Interviewer: The target is the CRISPR type III-B/RAMP module-associated protein Cmr5 from an Anaerolineales bacterium: MHTKQQKYAQKAYEHSVGITEKYKEKDDPYRQKYGSMSHKLPLLIRKSGLAQALAFVQAKQEDAYNDLLDHLAEAIAWPEATDGAALAQKSRNENLDRYILLTRRVSDALIWYKRFAESVLDVKPTDDVPEGDDS

The starting design is a 69-residue minibinder: NNLTDDERDDIIEKKAEKVFKKLDKAGSPEEREKIKEKALKKYKKKGMGSMALDNLKDLLELKIARLNQ

Predicted structure:
Amino acid sequence: MHTKQQKYAQKAYEHSVGITEKYKEKDDPYRQKYGSMSHKLPLLIRKSGLAQALAFVQAKQEDAYNDLLDHLAEAIAWPEATDGAALAQKSRNENLDRYILLTRRVSDALIWYKRFAESVLDVKPTDDVPEGDDS
Amino acid sequence: NNLTDDERDDIIEKKAEKVFKKLDKAGSPEEREKIKEKALKKYKKKGMGSMALDNLKDLLELKIARLNQ
């Protein structure tokens, strides 16, 4: 019996390594998109909520983004949410208590996808931001 | 720079929130699109990196989609 964090870490690592086996160059557009969205999706969820964030990501129609959603669905193993499309649908259809739990599970899983995006895929979380107003 | 990933995200979020206020006041989808483009151009000129700009862009686009409904 594994904890949920152990399951999330195991799935995230497995998926990240699989990407490096298929896309060996760290600057491959697929790796960059998958890794960049792994870093970005927690931010989108925090600012806009789970349902809006997942729908937004789907609307981009990028293979790497859709694969990330599929991988999250697999890692979380939420009832009746076997792929990214079903996960997004559940995020719109769950009652409040379930929605809050689902949001927590996706965010917890994303901790590991974000970690391995940097350590396995070599995709940085972000780059320079202007801090001041020395304009 | 010396910032953590969380600190960089917080800065992006704060800048997005300033733009959200302008987006909330806009009267049309066309005006919202112009506000977004102006903001992205401003931050690019101020040295925001391409990854941070893409993050900001997605936050603004998600907000605009909600407002345009």
């Amino acid at each position: 019996m594994h904890t949920k964090q152990q399951k999330y870490a195991q799935k995230a690592y497995e998926h990240s390594v699989g990407i490096t086996e298929k896309y060996k160059e760290k600057d491959d557009p697929y790796r960059q998109k998958y890794g960049s969205m792994s870093h970005k999706l927690p931010l989108l969820i925090r600012k806009s909520g789970l349902a809006q964030a997942l729908a937004f990501v789907q609307a981009k129609q990028e293979d790497a983004y859709n694969d990330l959603l599929d991988h999250l669905a697999e890692a979380i193993a939420w009832p009746e949410a076997t792929d990214g499309a079903a996960l997004a649908q559940k995020s719109r259809n769950e009652n409040l208590d379930r929605y809050i739990l689902l949001t927590r599970r996706v965010s917890d899983a994303l901790i590991w996808y974000k970690r391995f995006a940097e350590s396995v895929l070599d995709v940085k979380p972000t780059d320079d931001v202007p801090e001041g107003d020395d304009s | 720079n010396n910032l953590t990933d969380d600190e960089r995200d917080d800065i992006i979020e704060k800048k997005a929130e300033k733009v959200f206020k302008k987006l909330d006041k806009a009267g049309s989808p066309e005006e919202r699109e112009k506000i977004k483009e102006k903001a992205l151009k401003k931050y690019k000129k101020k040295g925001m990196g391409s990854m941070a700009l893409d993050n900001l862009k997605d936050l603004l686009e998600l907000k605009i989609a909600r407002l345009n409904q």

Where do they meet?

Designer: The binder's first and third helices cover a helical target surface where Leu43, Leu44 and Phe56 lie among the positively charged Lys40, Arg46, Lys47 and Lys60. The binder also holds an acidic target loop around Asp127, Asp128 and Pro130. All structures and binding changes here are computed predictions, not laboratory measurements.

Interviewer: Should Gly49→Ser in the binder weaken binding?

Designer: Yes, it is predicted to bind worse. Gly49, in the loop before the third helix, makes a backbone-to-backbone hydrogen bond with target Asp128. With serine, the model finds no reliable placement for the binder. The turn may need glycine's flexibility or small size.

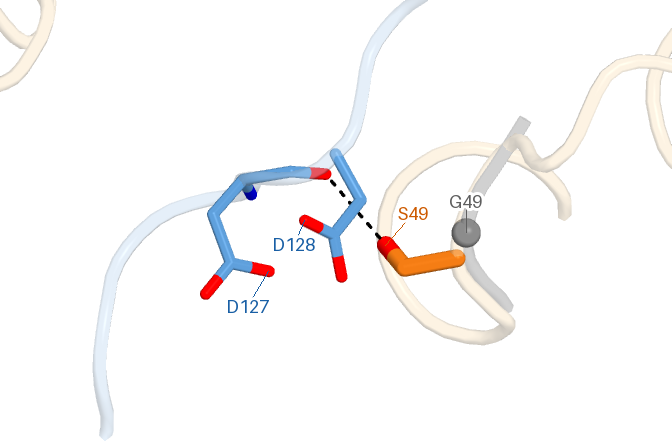
Gly49→Ser near target Asp127 and Asp128, with the old side chain gray, the new one orange and target residues blue. The close-ups each come from a single predicted structure, whose polar contacts are dashed; the text counts only contacts that most of the models share.

Interviewer: Say we make Arg8→Leu. Gain, loss or no real change?

Designer: A predicted loss. Leucine keeps this first-helix position against target Thr126 and Val129, but binder Lys15 no longer rests on target Pro130. Arginine's positive charge may suit the acidic loop better.

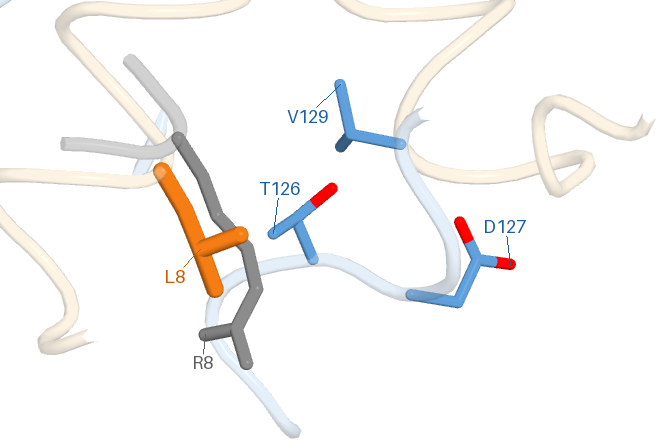
Arg8→Leu beside target Thr126, Asp127 and Val129.

Interviewer: Does Leu3→Lys tighten or loosen the modelled complex?

Designer: Neither; it is about the same. Lysine keeps leucine's contact with target Glu131 and adds a salt bridge. In the binder's N-terminal loop, such a pair probably gains little over contact with water.

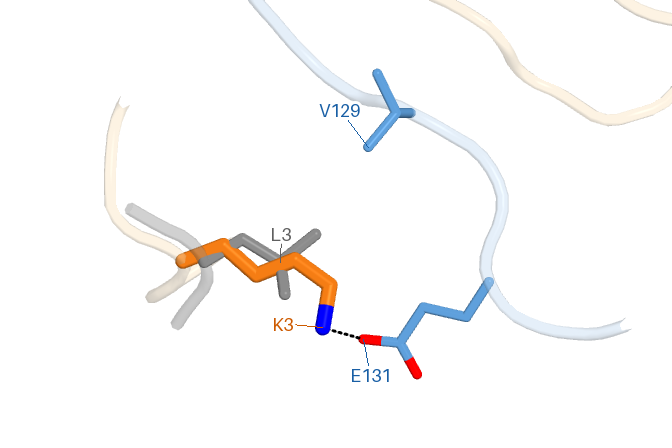
Leu3→Lys with target Val129 and Glu131.

Interviewer: Is Tyr43→Glu an improvement or a regression?

Designer: Neither; predicted binding is on par. Both side chains only graze target Pro130 from the second helix. Binder Arg66 gains contact with target Gln52 while binder Lys15 loses its side-chain contact with Pro130. The starting design remains the parent sequence.

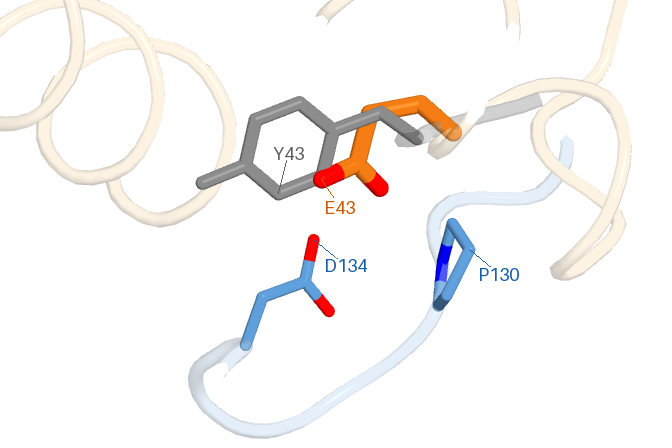
Tyr43→Glu near target Pro130 and Asp134.

Interviewer: Would you expect Asp58→Phe to bind worse?

Designer: No, it is predicted to bind far better, and becomes the parent sequence. On the third helix, aspartate touches target Phe56 and forms salt bridges with Lys40 and Lys60. Phenylalanine gives those up to lie against Met37 and both lysines, plausibly burying their hydrocarbon stems. Binder Asn55 also gains a hydrogen bond to the backbone of target Pro125.

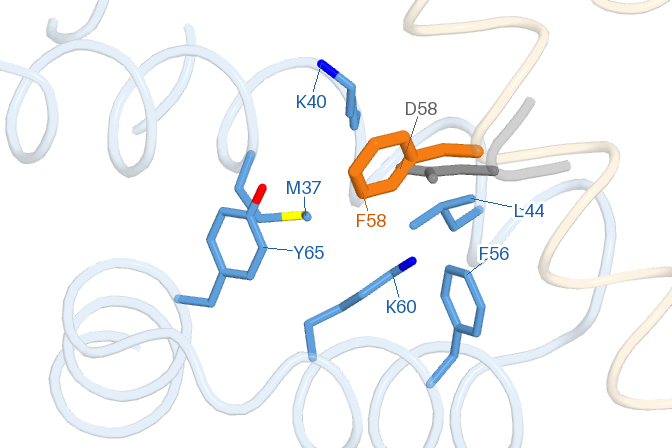
Asp58→Phe among target Met37, Lys40, Phe56 and Lys60.

Interviewer: Suppose we introduce Gly49→Ala + Phe58→Trp + Glu61→Gln. Gain or loss?

Designer: A large predicted loss, with no dependable arrangement of the complex. The set alters the turn, enlarges the ring and removes the charge that pairs Glu61 with target Lys60. Losing glycine is a suspect, given the serine result, but the effects cannot be separated.

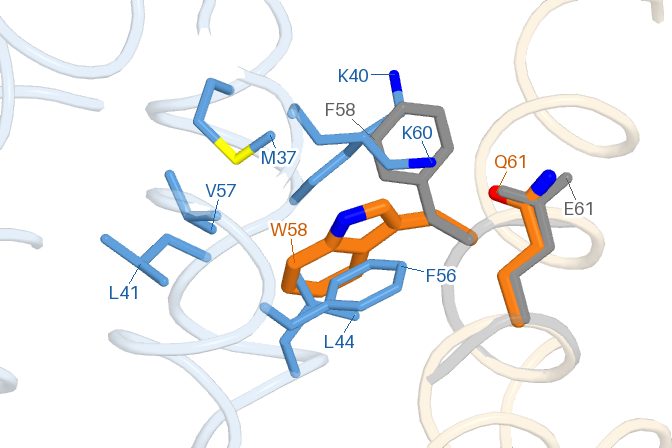
Phe58→Trp + Glu61→Gln overlaid on the parent's pose, near target Met37, Lys40, Phe56 and Lys60.

Interviewer: In the model, does Ala52→Met + Leu62→Ile tighten or loosen the complex?

Designer: It loosens it greatly, leaving the binding mode uncertain. In the parent sequence, Ala52's backbone hydrogen-bonds to target Asp127, and Leu62 nestles against Leu44, Ser48, Gln52, Ala53 and Phe56. Both ends of the third helix change shape, and the contacts don't reveal which matters.

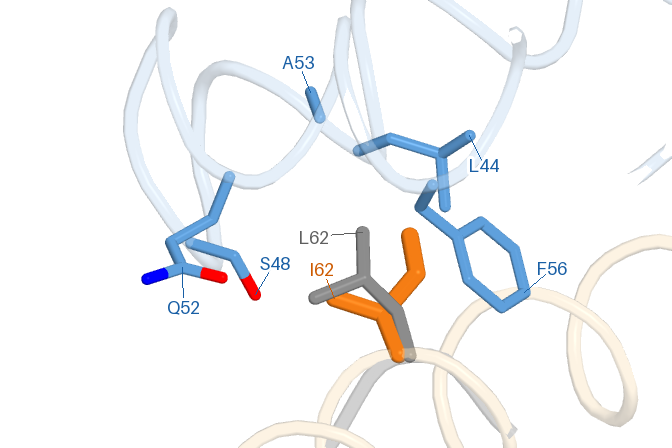
Leu62→Ile superimposed on the parent's pose, beside target Leu44, Ser48 and Phe56.

Interviewer: Is Gly49→Ser an improvement or a regression with Phe58 present?

Designer: A large predicted regression. The model again cannot settle on a complex, so Phe58 apparently does not compensate for disturbing the turn that bonds to target Asp128.

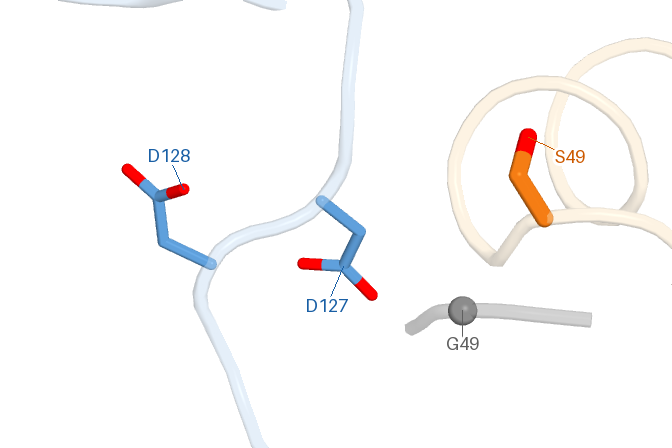
Gly49→Ser next to target Asp127 and Asp128.

Interviewer: Should Glu13→Ala + Met48→Asn bind worse than the parent sequence?

Designer: Yes, far worse in the prediction, with no trustworthy docking. Glu13, on the first helix, lies along target Leu43 and Lys47 and pairs with Arg46. Met48, in the loop, covers target Pro130. Losing either the charge or the hydrophobic cover could be responsible.

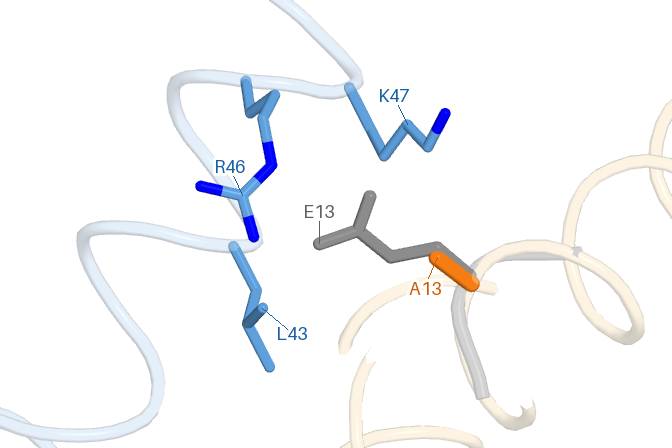
Glu13→Ala placed on the parent's pose, facing target Leu43, Arg46 and Lys47.

Interviewer: Say we make Glu13→Ile + Met48→Leu + Leu62→Ile. Gain, loss or no change?

Designer: A large computed loss, and the binder's position is unresolved. All three replacements are hydrophobic, but none can restore Glu13's salt bridge with target Arg46. That is one possible cause, alongside the changed shapes at 48 and 62.

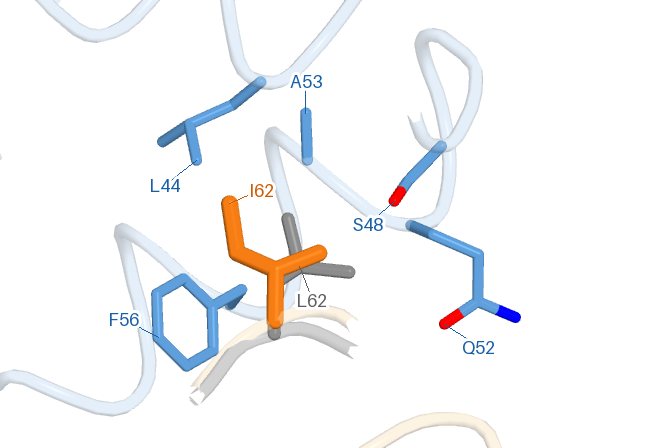
Leu62→Ile overlaid on the parent's pose, with target Leu44, Gln52 and Phe56.

Interviewer: Does Asn2→Lys tighten or loosen the modelled complex?

Designer: It loosens it. Neither residue makes lasting contact with the target from the binder's N-terminal loop, so the contacts don't explain this.

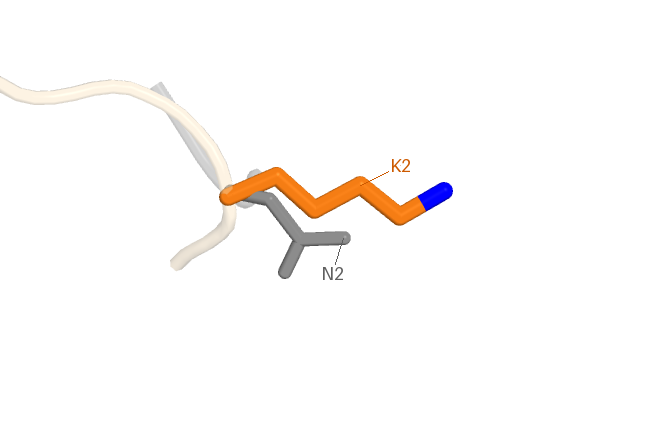
Asn2→Lys, with no target residue close enough to draw.

Interviewer: Is Lys15→Asn + Lys46→Ala an improvement or a regression?

Designer: A large predicted regression, with no convincing placement. These first- and second-helix lysines both lean on target Pro130. Lys15 also hydrogen-bonds to its backbone and pairs with Asp134. Shorter, neutral residues probably lose that hold on the acidic loop.

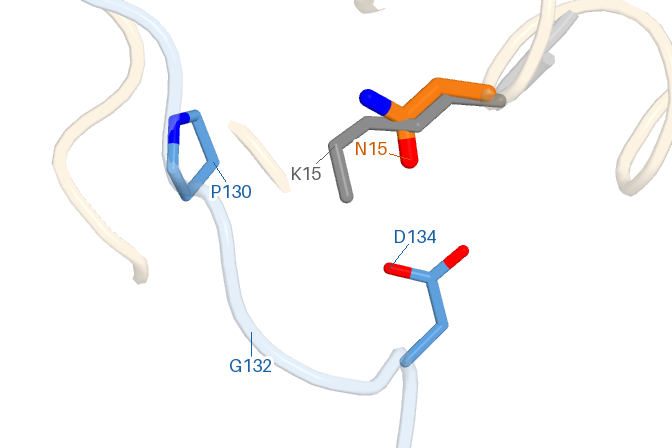
Lys15→Asn set on the parent's pose, near target Pro130, Gly132 and Asp134.

Interviewer: Should Asn2→Lys + Met51→Phe + Leu62→Ile weaken binding?

Designer: No, it is predicted to bind better, and all three mutations enter the parent sequence. At the start of the third helix, Met51 lies along target Lys124, Thr126 and Asp127. Phe51 keeps the backbone bond to Asp127 and reaches His39, Lys40 and Pro125, spanning helix and loop. Ile62 retains target Leu44, Ser48 and Phe56, while Lys2 still has no steady partner. Binder Asp5 and Asp10 gain salt bridges with target Lys114 and Arg46. The ring is an appealing explanation, but it is not tested alone.

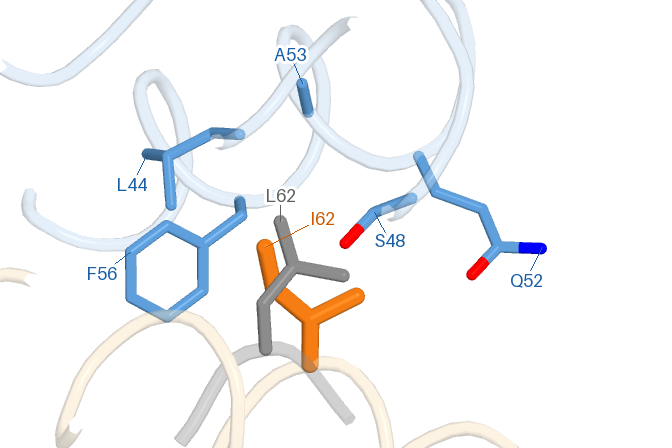
Leu62→Ile against target Leu44, Ser48 and Phe56.

Interviewer: Suppose we add Tyr43→Lys + Glu61→Thr + Arg66→Tyr. Gain or loss?

Designer: A large predicted loss, with no well-defined complex. In this parent sequence, Tyr43 hydrogen-bonds to target Asp134, Glu61 touches Phe56 and pairs with Lys60, and Arg66 meets Gln52. Both sets that remove Glu61's charge fare badly, though neither isolates it.

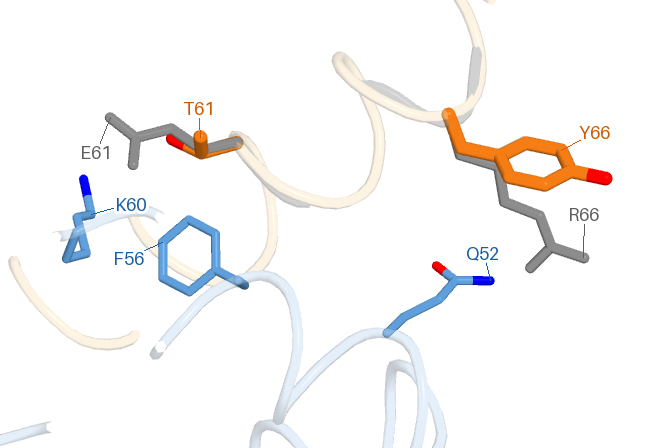
Glu61→Thr + Arg66→Tyr superimposed on the parent's pose, by target Gln52, Phe56 and Lys60.

Interviewer: In the model, does Phe58→Asp tighten or loosen the complex?

Designer: It tightens it, so the parent sequence takes aspartate back. The ring here touches target Met37, Lys40, Leu44, Phe56 and Lys60. Aspartate keeps Leu44 and Phe56 and restores the Lys40 salt bridge. The preference thus reverses with the background. Perhaps, with Phe51 now against Lys40, a charge partner is more useful than a second ring.

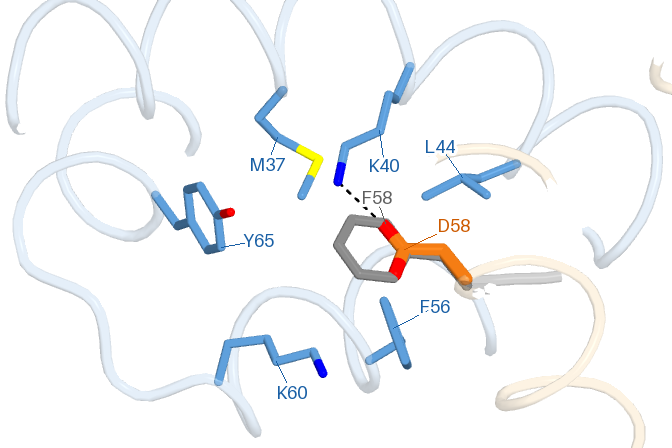
Phe58→Asp among target Met37, Lys40, Leu44, Phe56 and Lys60.

Interviewer: Is Ala52→Met + Asn55→Thr an improvement or a regression?

Designer: A predicted improvement, and both are kept. On the third helix, methionine only brushes target Asp128 and Val129, as alanine does here, plus Thr126. Threonine keeps asparagine's contact with target Lys40. Elsewhere, binder Leu3, Tyr43 and Lys46 gain contacts with target Asp127, Pro130 and Glu131, so the benefit may be a better-seated loop. Neither mutation can be credited alone.

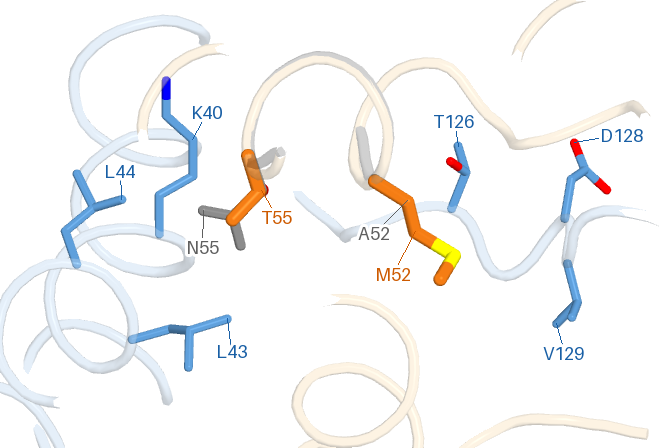
Asn55→Thr + Ala52→Met near target Lys40, Thr126, Asp128 and Val129.

Interviewer: Which design is best overall?

Designer: That one, carrying Asn2→Lys + Met51→Phe + Ala52→Met + Asn55→Thr + Leu62→Ile. It is predicted to bind far better than the start, with a confidently modelled interface: NKLTDDERDDIIEKKAEKVFKKLDKAGSPEEREKIKEKALKKYKKKGMGSFMLDTLKDLLEIKIARLNQ

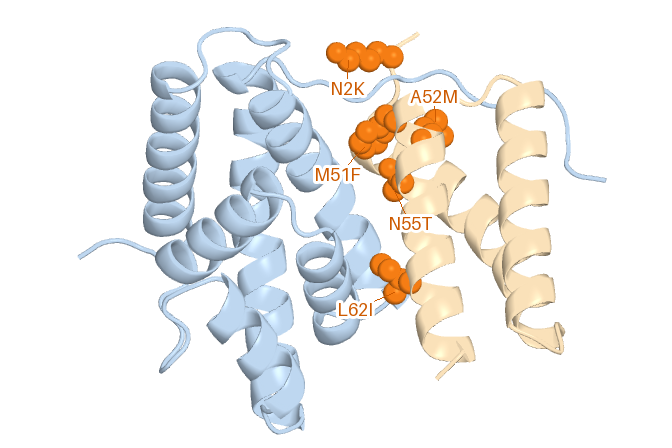
The whole final complex, with the target pale blue, the binder pale orange and side chains that differ from the start as orange spheres.

Interviewer: What does this target want from a binder?

Designer: The predictions favor a hydrophobic center edged with acids. Binder Ile12, Leu59 and Ile62 cover the target's Leu43, Leu44 and Phe56 patch, and Phe51 spans His39, Lys40 and Pro125. Binder Glu13, Glu17, Asp58 and Glu61 pair with target Arg46, Lys47, Lys40 and Lys60.

For the acidic loop, they favor long basic side chains at binder positions 8, 15 and 46, Met48 against target Pro130, and glycine at 49 for the backbone bond to Asp128.

They argue against replacing Gly49 or putting leucine at 8 and, less certainly, against removing the charges at 13, 15, 46 and 61. An extra salt bridge at position 3 brings no predicted benefit. Other choices depend on context: position 58 favors a ring in one background and an acid in another, and Met52 and Ile62 lose as a pair in one step yet both belong to the best design.